The target, a PTS EIIA type-1 domain-containing protein from Sneathia: MGFFDLFKKKETNTKKVLIAPITGDVVPLDTVKDETFASKMLGDGVAIEPKESGVMLAPMDGVVDITPTLHAFTLESSDGVSILVHLGVDTVKLNGKGFEQLVESGTKVKAGDGIIKYDLAFLKENAPSVTSPVIVLESDEYKNIQKYEGQSVHAGQEKIIEIEK

The starting binder, a nanobody of 122 residues: QVQLVESGGGSVQPGESLRLSCQASGRILKVYGTAWYRQAPGKQRELVARIGRFGTIKYGDSAWGRFTISRDNTRNTVYLQMTSLNVEDTAVYYCNGLHLVIDEESDFLIYWGRGTQVTVSS

The predicted pose of the binder on its target:
Amino acid sequence: MGFFDLFKKKETNTKKVLIAPITGDVVPLDTVKDETFASKMLGDGVAIEPKESGVMLAPMDGVVDITPTLHAFTLESSDGVSILVHLGVDTVKLNGKGFEQLVESGTKVKAGDGIIKYDLAFLKENAPSVTSPVIVLESDEYKNIQKYEGQSVHAGQEKIIEIEK
Amino acid sequence: QVQLVESGGGSVQPGESLRLSCQASGRILKVYGTAWYRQAPGKQRELVARIGRFGTIKYGDSAWGRFTISRDNTRNTVYLQMTSLNVEDTAVYYCNGLHLVIDEESDFLIYWGRGTQVTVSS
């Protein structure tokens, strides 16, 4: 009993928490109207239905890479977890319209840091969907991906995914 | 169209080394991550090693301490250096990669190679 408890405490760093990057409703990834995301081809995760314009925040600490078209970013943590935050569907075709970059690619960021500003009204009028995937890349490598679906969240506040390494 | 081509497989004896290569070609804007997986007959495919866009490396349990993943960005090539090979390393080795491709209907895609056979037998 005591040995086991001590080892459990030493392994608490095997979990990684992702906080909400976008204010909205967390929905299952398979509701995304894009088969690449819905089939989990890029990895397991959730999606968020955005409720307001805002800033996409970093869900964890890491080094950020922002797409030239500003519709998505990746983060790579120092312990090797990579994620993709992708705003909407087919938003790559907007060529940066409706988005504003707030940090440079290659920047080290902390959870909650602002990455990309987005105009939800513009996106709703110009993209087929604004449902926004949050993907754990190479998710099959992990022991478990706990998803917190079916809730309303505020960017930077609630946990949406917990990764057991 | 992006293609991943593995090479460097073959037959070796226990204790020997092999270097696998995964070369990416095609209309690739950015390479976000490349991994080596393997699948032995009758077993599920498992991660061997992964290298991320910014160089963070993860090793699967079977590879730790014996295999090294590395990348040459100028050649779009990722290597798996395998040492101290044993019979249980016999498998088809696959690479995959997450790529940003700005082309038609796709922006982020994962591509898989066809695999390269590694056989370790005495």
């Amino acid at each position: 009993m005591g040995f086991f408890d001590l080892f459990k405490k030493k392994e608490t760093n095997t979990k990684k928490v992702l906080i909400a990057p976008i204010t909205g409703d967390v929905v299952p990834l398979d509701t995304v109207k894009d088969e690449t995301f819905a089939s989990k081809m890029l990895g397991d995760g959730v999606a968020i239905e955005p409720k307001e314009s805002g800033v996409m925040l970093a869900p964890m600490d890491g080094v950020v890479d922002i797409t030239p078209t500003l519709h998505a970013f990746t983060l790579e943590s120092s312990d090797g977890v990579s994620i993709l935050v992708h705003l909407g569907v087919d938003t790559v075709k907007l060529n940066g319209k409706g988005f504003e970059q707030l940090v440079e690619s290659g920047t080290k960021v902390k959870a909650g840091d602002g990455i990309i500003k987005y105009d939800l009204a513009f996106l709703k009028e110009n993209a087929p969907s604004v449902t926004s995937p949050v993907i754990v890349l190479e998710s099959d490598e992990y022991k478990n991906i706990q998803k917190y679906e079916g809730q309303s969240v505020h960017a930077g506040q609630e946990k949406i995914i917990e990764i057991e390494k | 169209q992006v293609q991943l081509v593995e090479s460097g497989g073959g037959s070796v004896q226990p204790g020997e080394s092999l270097r696998l290569s995964c070369q990416a070609s095609g209309r690739i804007l950015k390479v976000y991550g490349t991994a080596w997986y393997r699948q032995a007959p009758g077993k599920q495919r498992e991660l061997v090693a992964r290298i991320g866009r910014f160089g963070t490396i993860k090793y699967g349990d079977s590879a730790w301490g014996r295999f090294t993943i590395s990348r040459d960005n100028t050649r779009n090539t990722v290597y798996l250096q395998m040492t101290s090979l044993n019979v249980e390393d016999t498998a088809v080795y696959y690479c995959n990669g997450l790529h940003l491709v700005i082309d038609e209907e796709s922006d982020f895609l994962i591509y898989w190679g066809r695999g390269t056979q590694v056989t370790v037998s005495s």

Let's begin at the site, numbering each chain sequentially rather than by an antibody scheme. The nanobody's CDR1 and CDR2 loops faced an acidic stretch of the target, made up of Asp65, Glu76, Glu138 and Glu141. Its CDR3 lay on a more hydrophobic patch, where the target's Leu42, Ala72, Leu84 and Val92 sat alongside His71 and His86. Every structure and binding outcome here was computed, not measured. Each candidate carried one or more swaps made on the best design so far, which we'll call the baseline.

## Candidate 1

T56S, in CDR2, was predicted to impair binding severely. Serine kept threonine's hydrogen bonds and packing with the target's Glu76, but no longer reached Gly80. The side chains differ by just a methyl group, so that bit of packing may have mattered in this setting, though it hardly explains so large a drop.

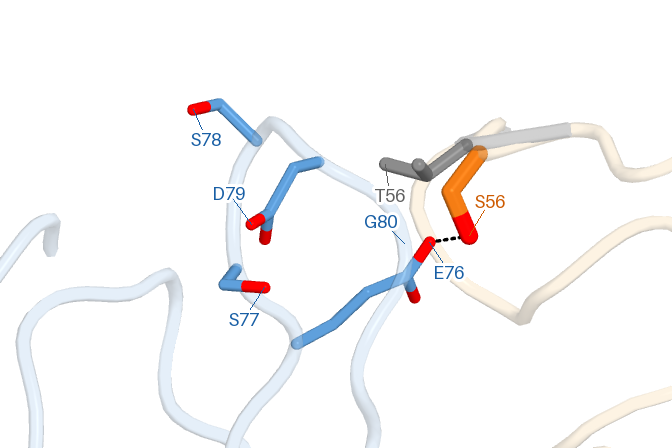
T56S beside the target's Glu76 and Gly80, with the old side chain in gray, the new one in orange and target residues in blue. Only one of the repeated predictions is pictured each time, with dashes for its possible hydrogen bonds; some don't hold up in repeat predictions, and the text doesn't count them.

## Candidate 2

G52R, also in CDR2, outperformed the baseline in silico. Glycine had only grazed the target's Glu76. Arginine lay against it, hydrogen-bonded to Ser82 and formed a salt bridge with Glu138. The binder's Tyr32 and Arg53 gave up some contacts, but a long, positive side chain between acidic residues apparently more than paid for them. This became the baseline.

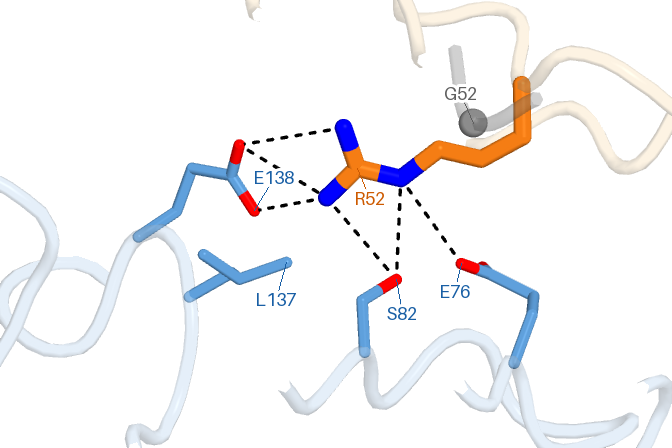
G52R with the target's Glu76, Ser82, Leu137 and Glu138.

## Candidate 3

F108W, in CDR3, made a poorer predicted binder. Phenylalanine had nestled among the target's Thr67, Ala72, Leu84 and His86. Of these, tryptophan kept only Leu84, leaning on Leu42 and Thr74 instead. The larger ring probably could not settle into the same space.

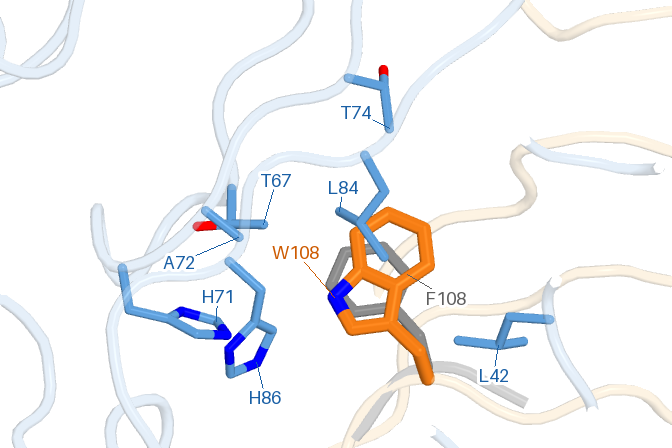
F108W among the target's Leu42, Thr67, Ala72, Thr74, Leu84 and His86.

## Candidate 4

Back in CDR2, R50G underperformed by a wide margin in silico. Arginine had rested on the target's Glu138 and formed salt bridges with it and Glu141. Glycine made no lasting contact, the nanobody shifted, and its Lys58 also lost a salt bridge to Glu141. That suggested Arg50 was an anchor on this acidic edge.

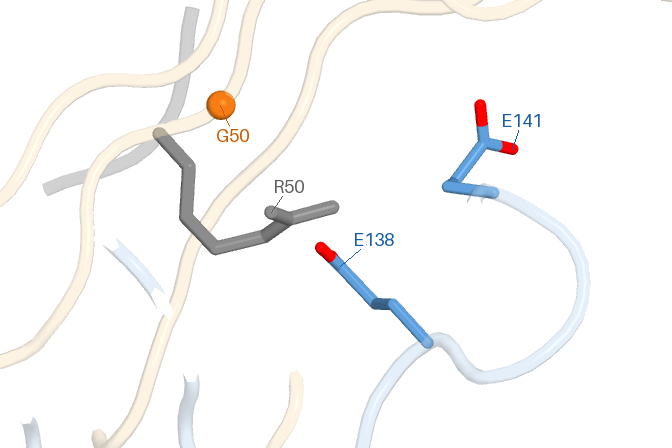
R50G opposite the target's Glu138 and Glu141.

## Candidate 5

R50I + F108W + I110L, spanning CDR2 and CDR3, was a much poorer predicted binder. Ile50 still touched the target's Glu138 but had no charge for salt bridges. Trp108 gave up Ala72 and His86 while gaining Thr74, and Leu110 merely brushed Leu42, where isoleucine had packed. F108W had already hurt on its own, and the missing charge plausibly added to the damage.

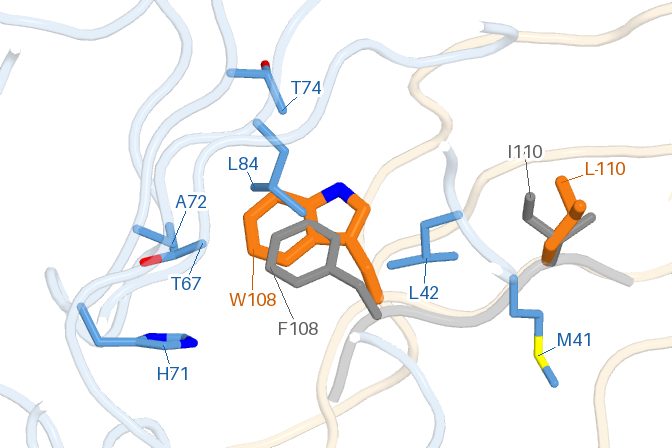
F108W and I110L near the target's Met41, Leu42, Thr67, Thr74 and Leu84.

## Candidate 6

F54L + E105P + L109N was predicted to improve binding. In CDR2, Leu54 kept phenylalanine's contact with the target's Val63 and traded Asp65, Ser105 and Gly106 for Glu76. In CDR3, Asn109 hydrogen-bonded to the target's Thr36, which leucine had hardly reached. Pro105 stayed as peripheral as the glutamate before it, though it may have stiffened the loop or eased repulsion from the target's Asp34 and Asp90. No swap could be credited alone, and all three entered the baseline.

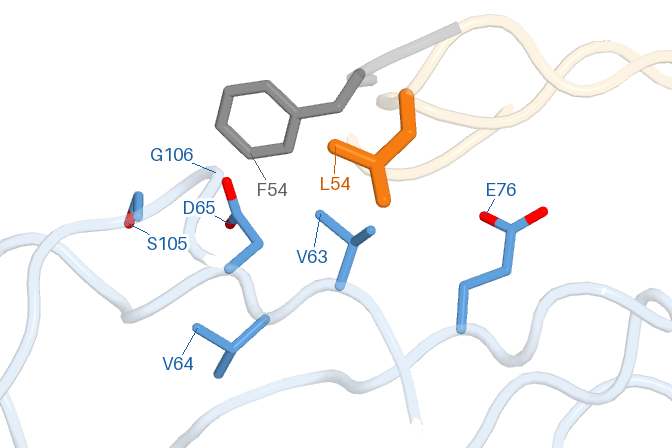
F54L with the target's Val63, Asp65, Glu76, Ser105 and Gly106.

## Candidate 7

Y32S + L98Y + P105R underperformed heavily in silico. In CDR1, Tyr32 had hydrogen-bonded to the target's Asp65 and lain against it and Thr74, whereas serine held on to nothing. In CDR3, Tyr98 added the target's Glu138 to leucine's contact with Leu137, and Arg105 remained at the fringe. The nanobody moved, perhaps because it had lost the support of the Tyr32 ring.

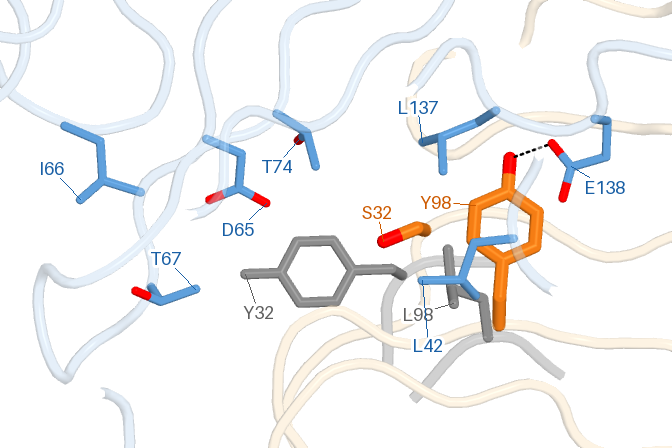
L98Y and Y32S with the target's Asp65, Thr74, Leu137 and Glu138.

## Candidate 8

Y32R + V101I + S106K was predicted to impair binding greatly. Arg32 lost tyrosine's hold on the target's Asp65 and Thr74, even though its charge might seem to suit an aspartate. In CDR3, Lys106 lost serine's hydrogen bonds to the target's Asp34 and Thr36, and position 101 lost a faint touch on Val92. The binder shifted on the site. Extra positive charge, it seemed, was no substitute for fit.

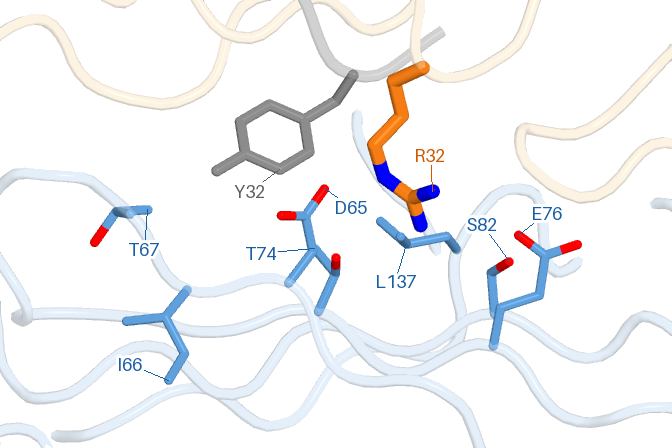
Y32R amid the target's Asp65, Thr74, Glu76, Ser82 and Leu137.

## Candidate 9

R52T + T56K + L100F gave a far poorer predicted binder. Thr52 still reached the target's Glu76, but arginine's salt bridges to Glu76 and Glu138 were gone. Lys56 left Glu76 for Gly80 and the backbone of Ser78, while Phe100 in CDR3 lost leucine's contact with the target's Thr67. With the whole nanobody displaced as well, the blame could not be divided.

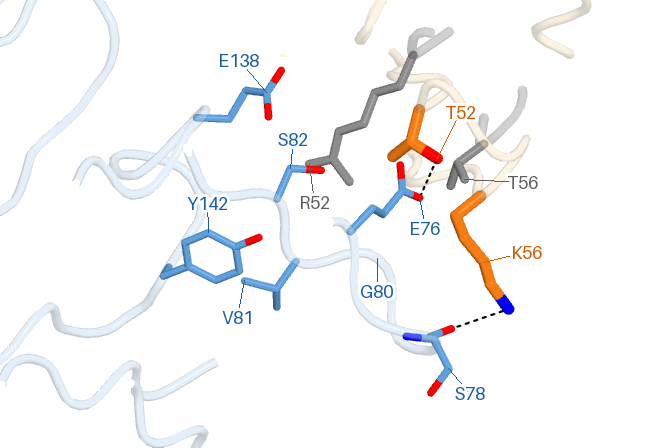
R52T and T56K near the target's Glu76, Ser78, Gly80, Ser82 and Glu138.

## Candidate 10

L98Y + S106R + D107N, all in CDR3, sharply underperformed the baseline in silico. The nanobody could not be placed reliably, leaving no new contacts to interpret. We know only what was at stake: Leu98 had rested on the target's Leu137, Ser106 had hydrogen-bonded to its Asp34 and Thr36, and Asp107 to its His71 and His86.

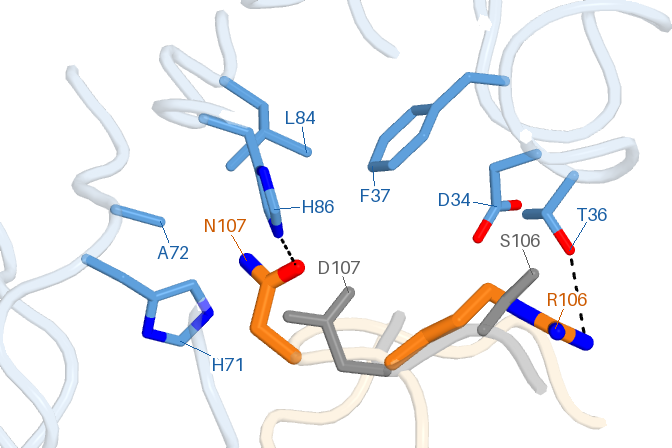
D107N and S106R with the target's Asp34, Thr36, His71 and His86.

## Candidate 11

L54Y + T56S + S106R left predicted binding about the same. Tyr54 spread farther than leucine, adding hydrogen bonds with the target's Asp65, Glu76 and Gly106, and Ser56 stayed on Glu76. Arg106 exchanged the target's Asp34 and Thr36 for Val92 and Asn95, while the binder's Arg52 lost its salt bridge to Glu76. Gains and losses may have cancelled, and the baseline stood.

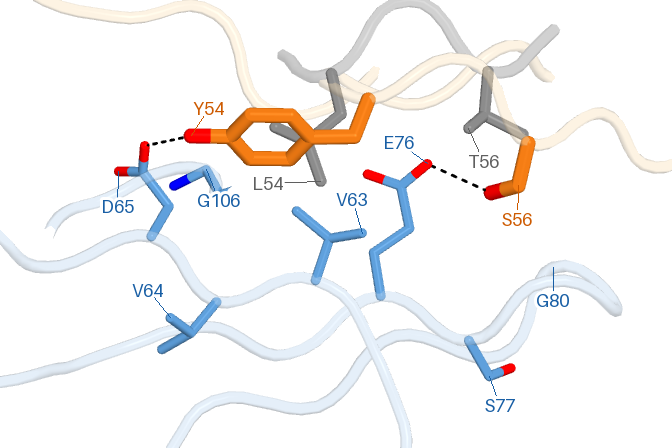
L54Y and T56S beside the target's Val63, Asp65, Glu76 and Gly106.

## Candidate 12

H99I, in CDR3, roughly matched the baseline in silico and was not kept. Neither histidine nor isoleucine made a persistent contact with the target, which probably explains why such different chemistry mattered so little.

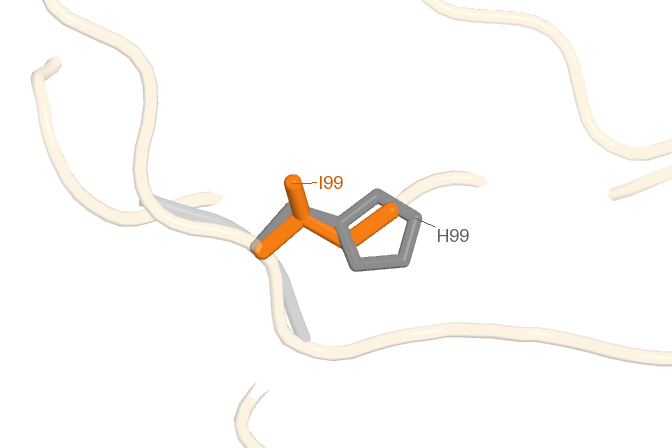
H99I, with no target residue near enough to be drawn.

## Candidate 13

With R50S, the nanobody became a far poorer predicted binder. Serine lost arginine's packing on the target's Glu138 and the salt bridges to Glu138 and Glu141. As with glycine, this swap came alone, strengthening the inference that position 50 needed reach and positive charge. A small polar group offered neither.

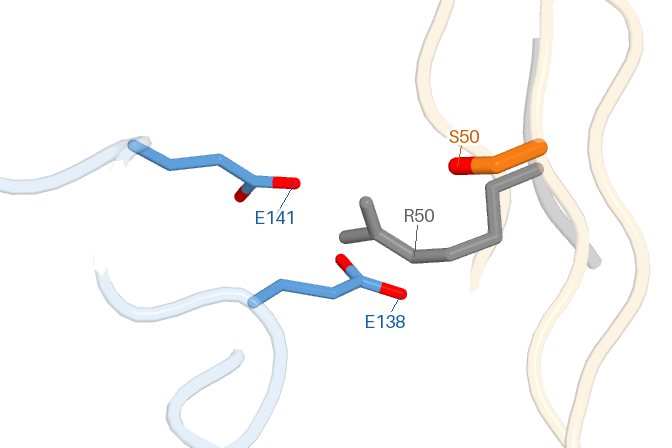
R50S facing the target's Glu138 and Glu141.

## Candidate 14

R53S + T56S + I102V was a better predicted binder and became the baseline. In CDR2, Ser53 replaced a salt bridge to the target's Asp65 with a hydrogen bond, and Ser56 kept threonine's hydrogen bond to Glu76 without its packing. In CDR3, Val102, like isoleucine, only skimmed the target's Val92. The binder's Arg52 regained a hydrogen bond to Ser82 and its Leu54 settled against Asp65, while CDR1 lost some contacts.

These changes did not clearly explain the gain. Notice, though, that T56S had been very costly alone in the starting design, so its effect probably depended on the swaps around it.

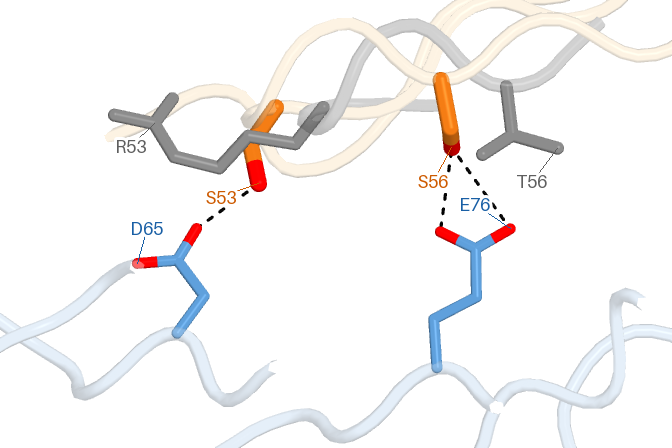
T56S and R53S with the target's Asp65 and Glu76.

## Candidate 15

Y32I + R50K + D107M was predicted to impair binding markedly. Lys50 preserved the salt bridges to the target's Glu138 and Glu141, though not arginine's packing. Ile32 left Asp65 and Thr67 and scarcely reached Thr74. Met107 lost aspartate's hydrogen bonds to the target's His71 and His86 and found no stable partner. Any of these losses could have contributed.

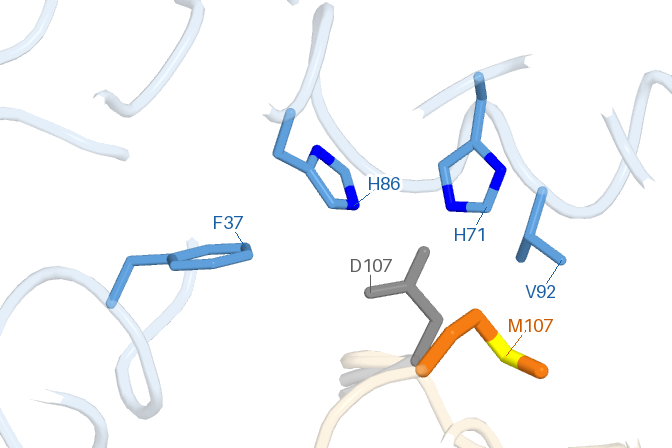
D107M near the target's Phe37, His71, His86 and Val92.

## Candidate 16

F108L underperformed in silico. Leucine held on to the target's Leu84 but lost Thr67, Ala72 and His86. With both a larger and a smaller hydrophobic residue falling short, phenylalanine's size and flat shape appeared to suit this patch best.

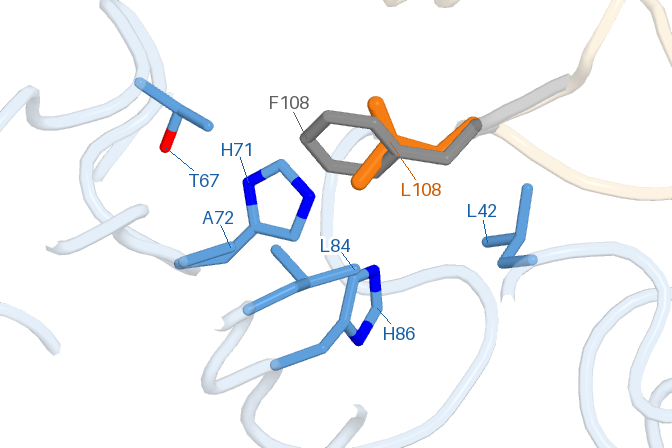
F108L among the target's Thr67, Ala72, Leu84 and His86.

## What this target wants

The best design was candidate 14, a far better predicted binder than the start, with a confidently modelled interface. Altogether it carried G52R + R53S + F54L + T56S + I102V + E105P + L109N.

Its sequence: QVQLVESGGGSVQPGESLRLSCQASGRILKVYGTAWYRQAPGKQRELVARIRSLGSIKYGDSAWGRFTISRDNTRNTVYLQMTSLNVEDTAVYYCNGLHLVVDEPSDFNIYWGRGTQVTVSS

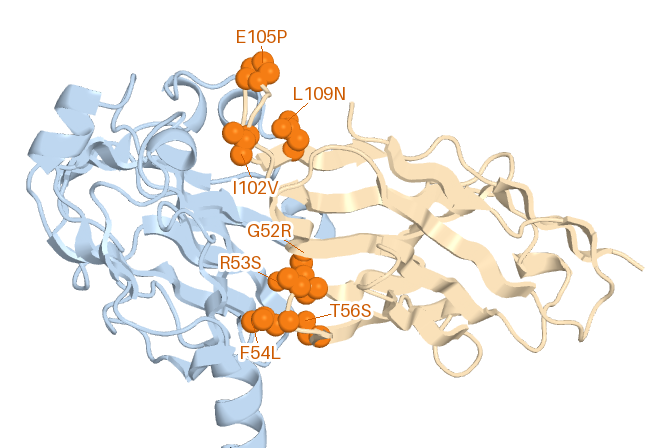
The whole final complex, with the target in pale blue, the binder in pale orange and side chains that differ from the start as orange spheres.

So what should we take away? On the acidic side, the predictions favored well-placed positive charge: the binder's Arg50, Arg52 and Lys58 against the target's Glu138 and Glu141, with single swaps supporting the arginines. On the hydrophobic side, they favored phenylalanine at binder position 108, accompanied by the aliphatic Leu98, Leu100 and Ile110. They also favored keeping Tyr32 on the target's Asp65 and Thr74, and Asp107 on its His71 and His86, although that evidence came only from combined swaps. Serines at binder positions 53, 56 and 106 supplied hydrogen bonds in the best design, but the preferences there were less clear-cut.

The predictions argued against stripping the charge from position 50 or 52, resizing Phe108, and replacing Tyr32 or Asp107. Nor did they reward positive charge wherever it was added: even on this acidic surface, it seemed to help only where the side chain also fitted.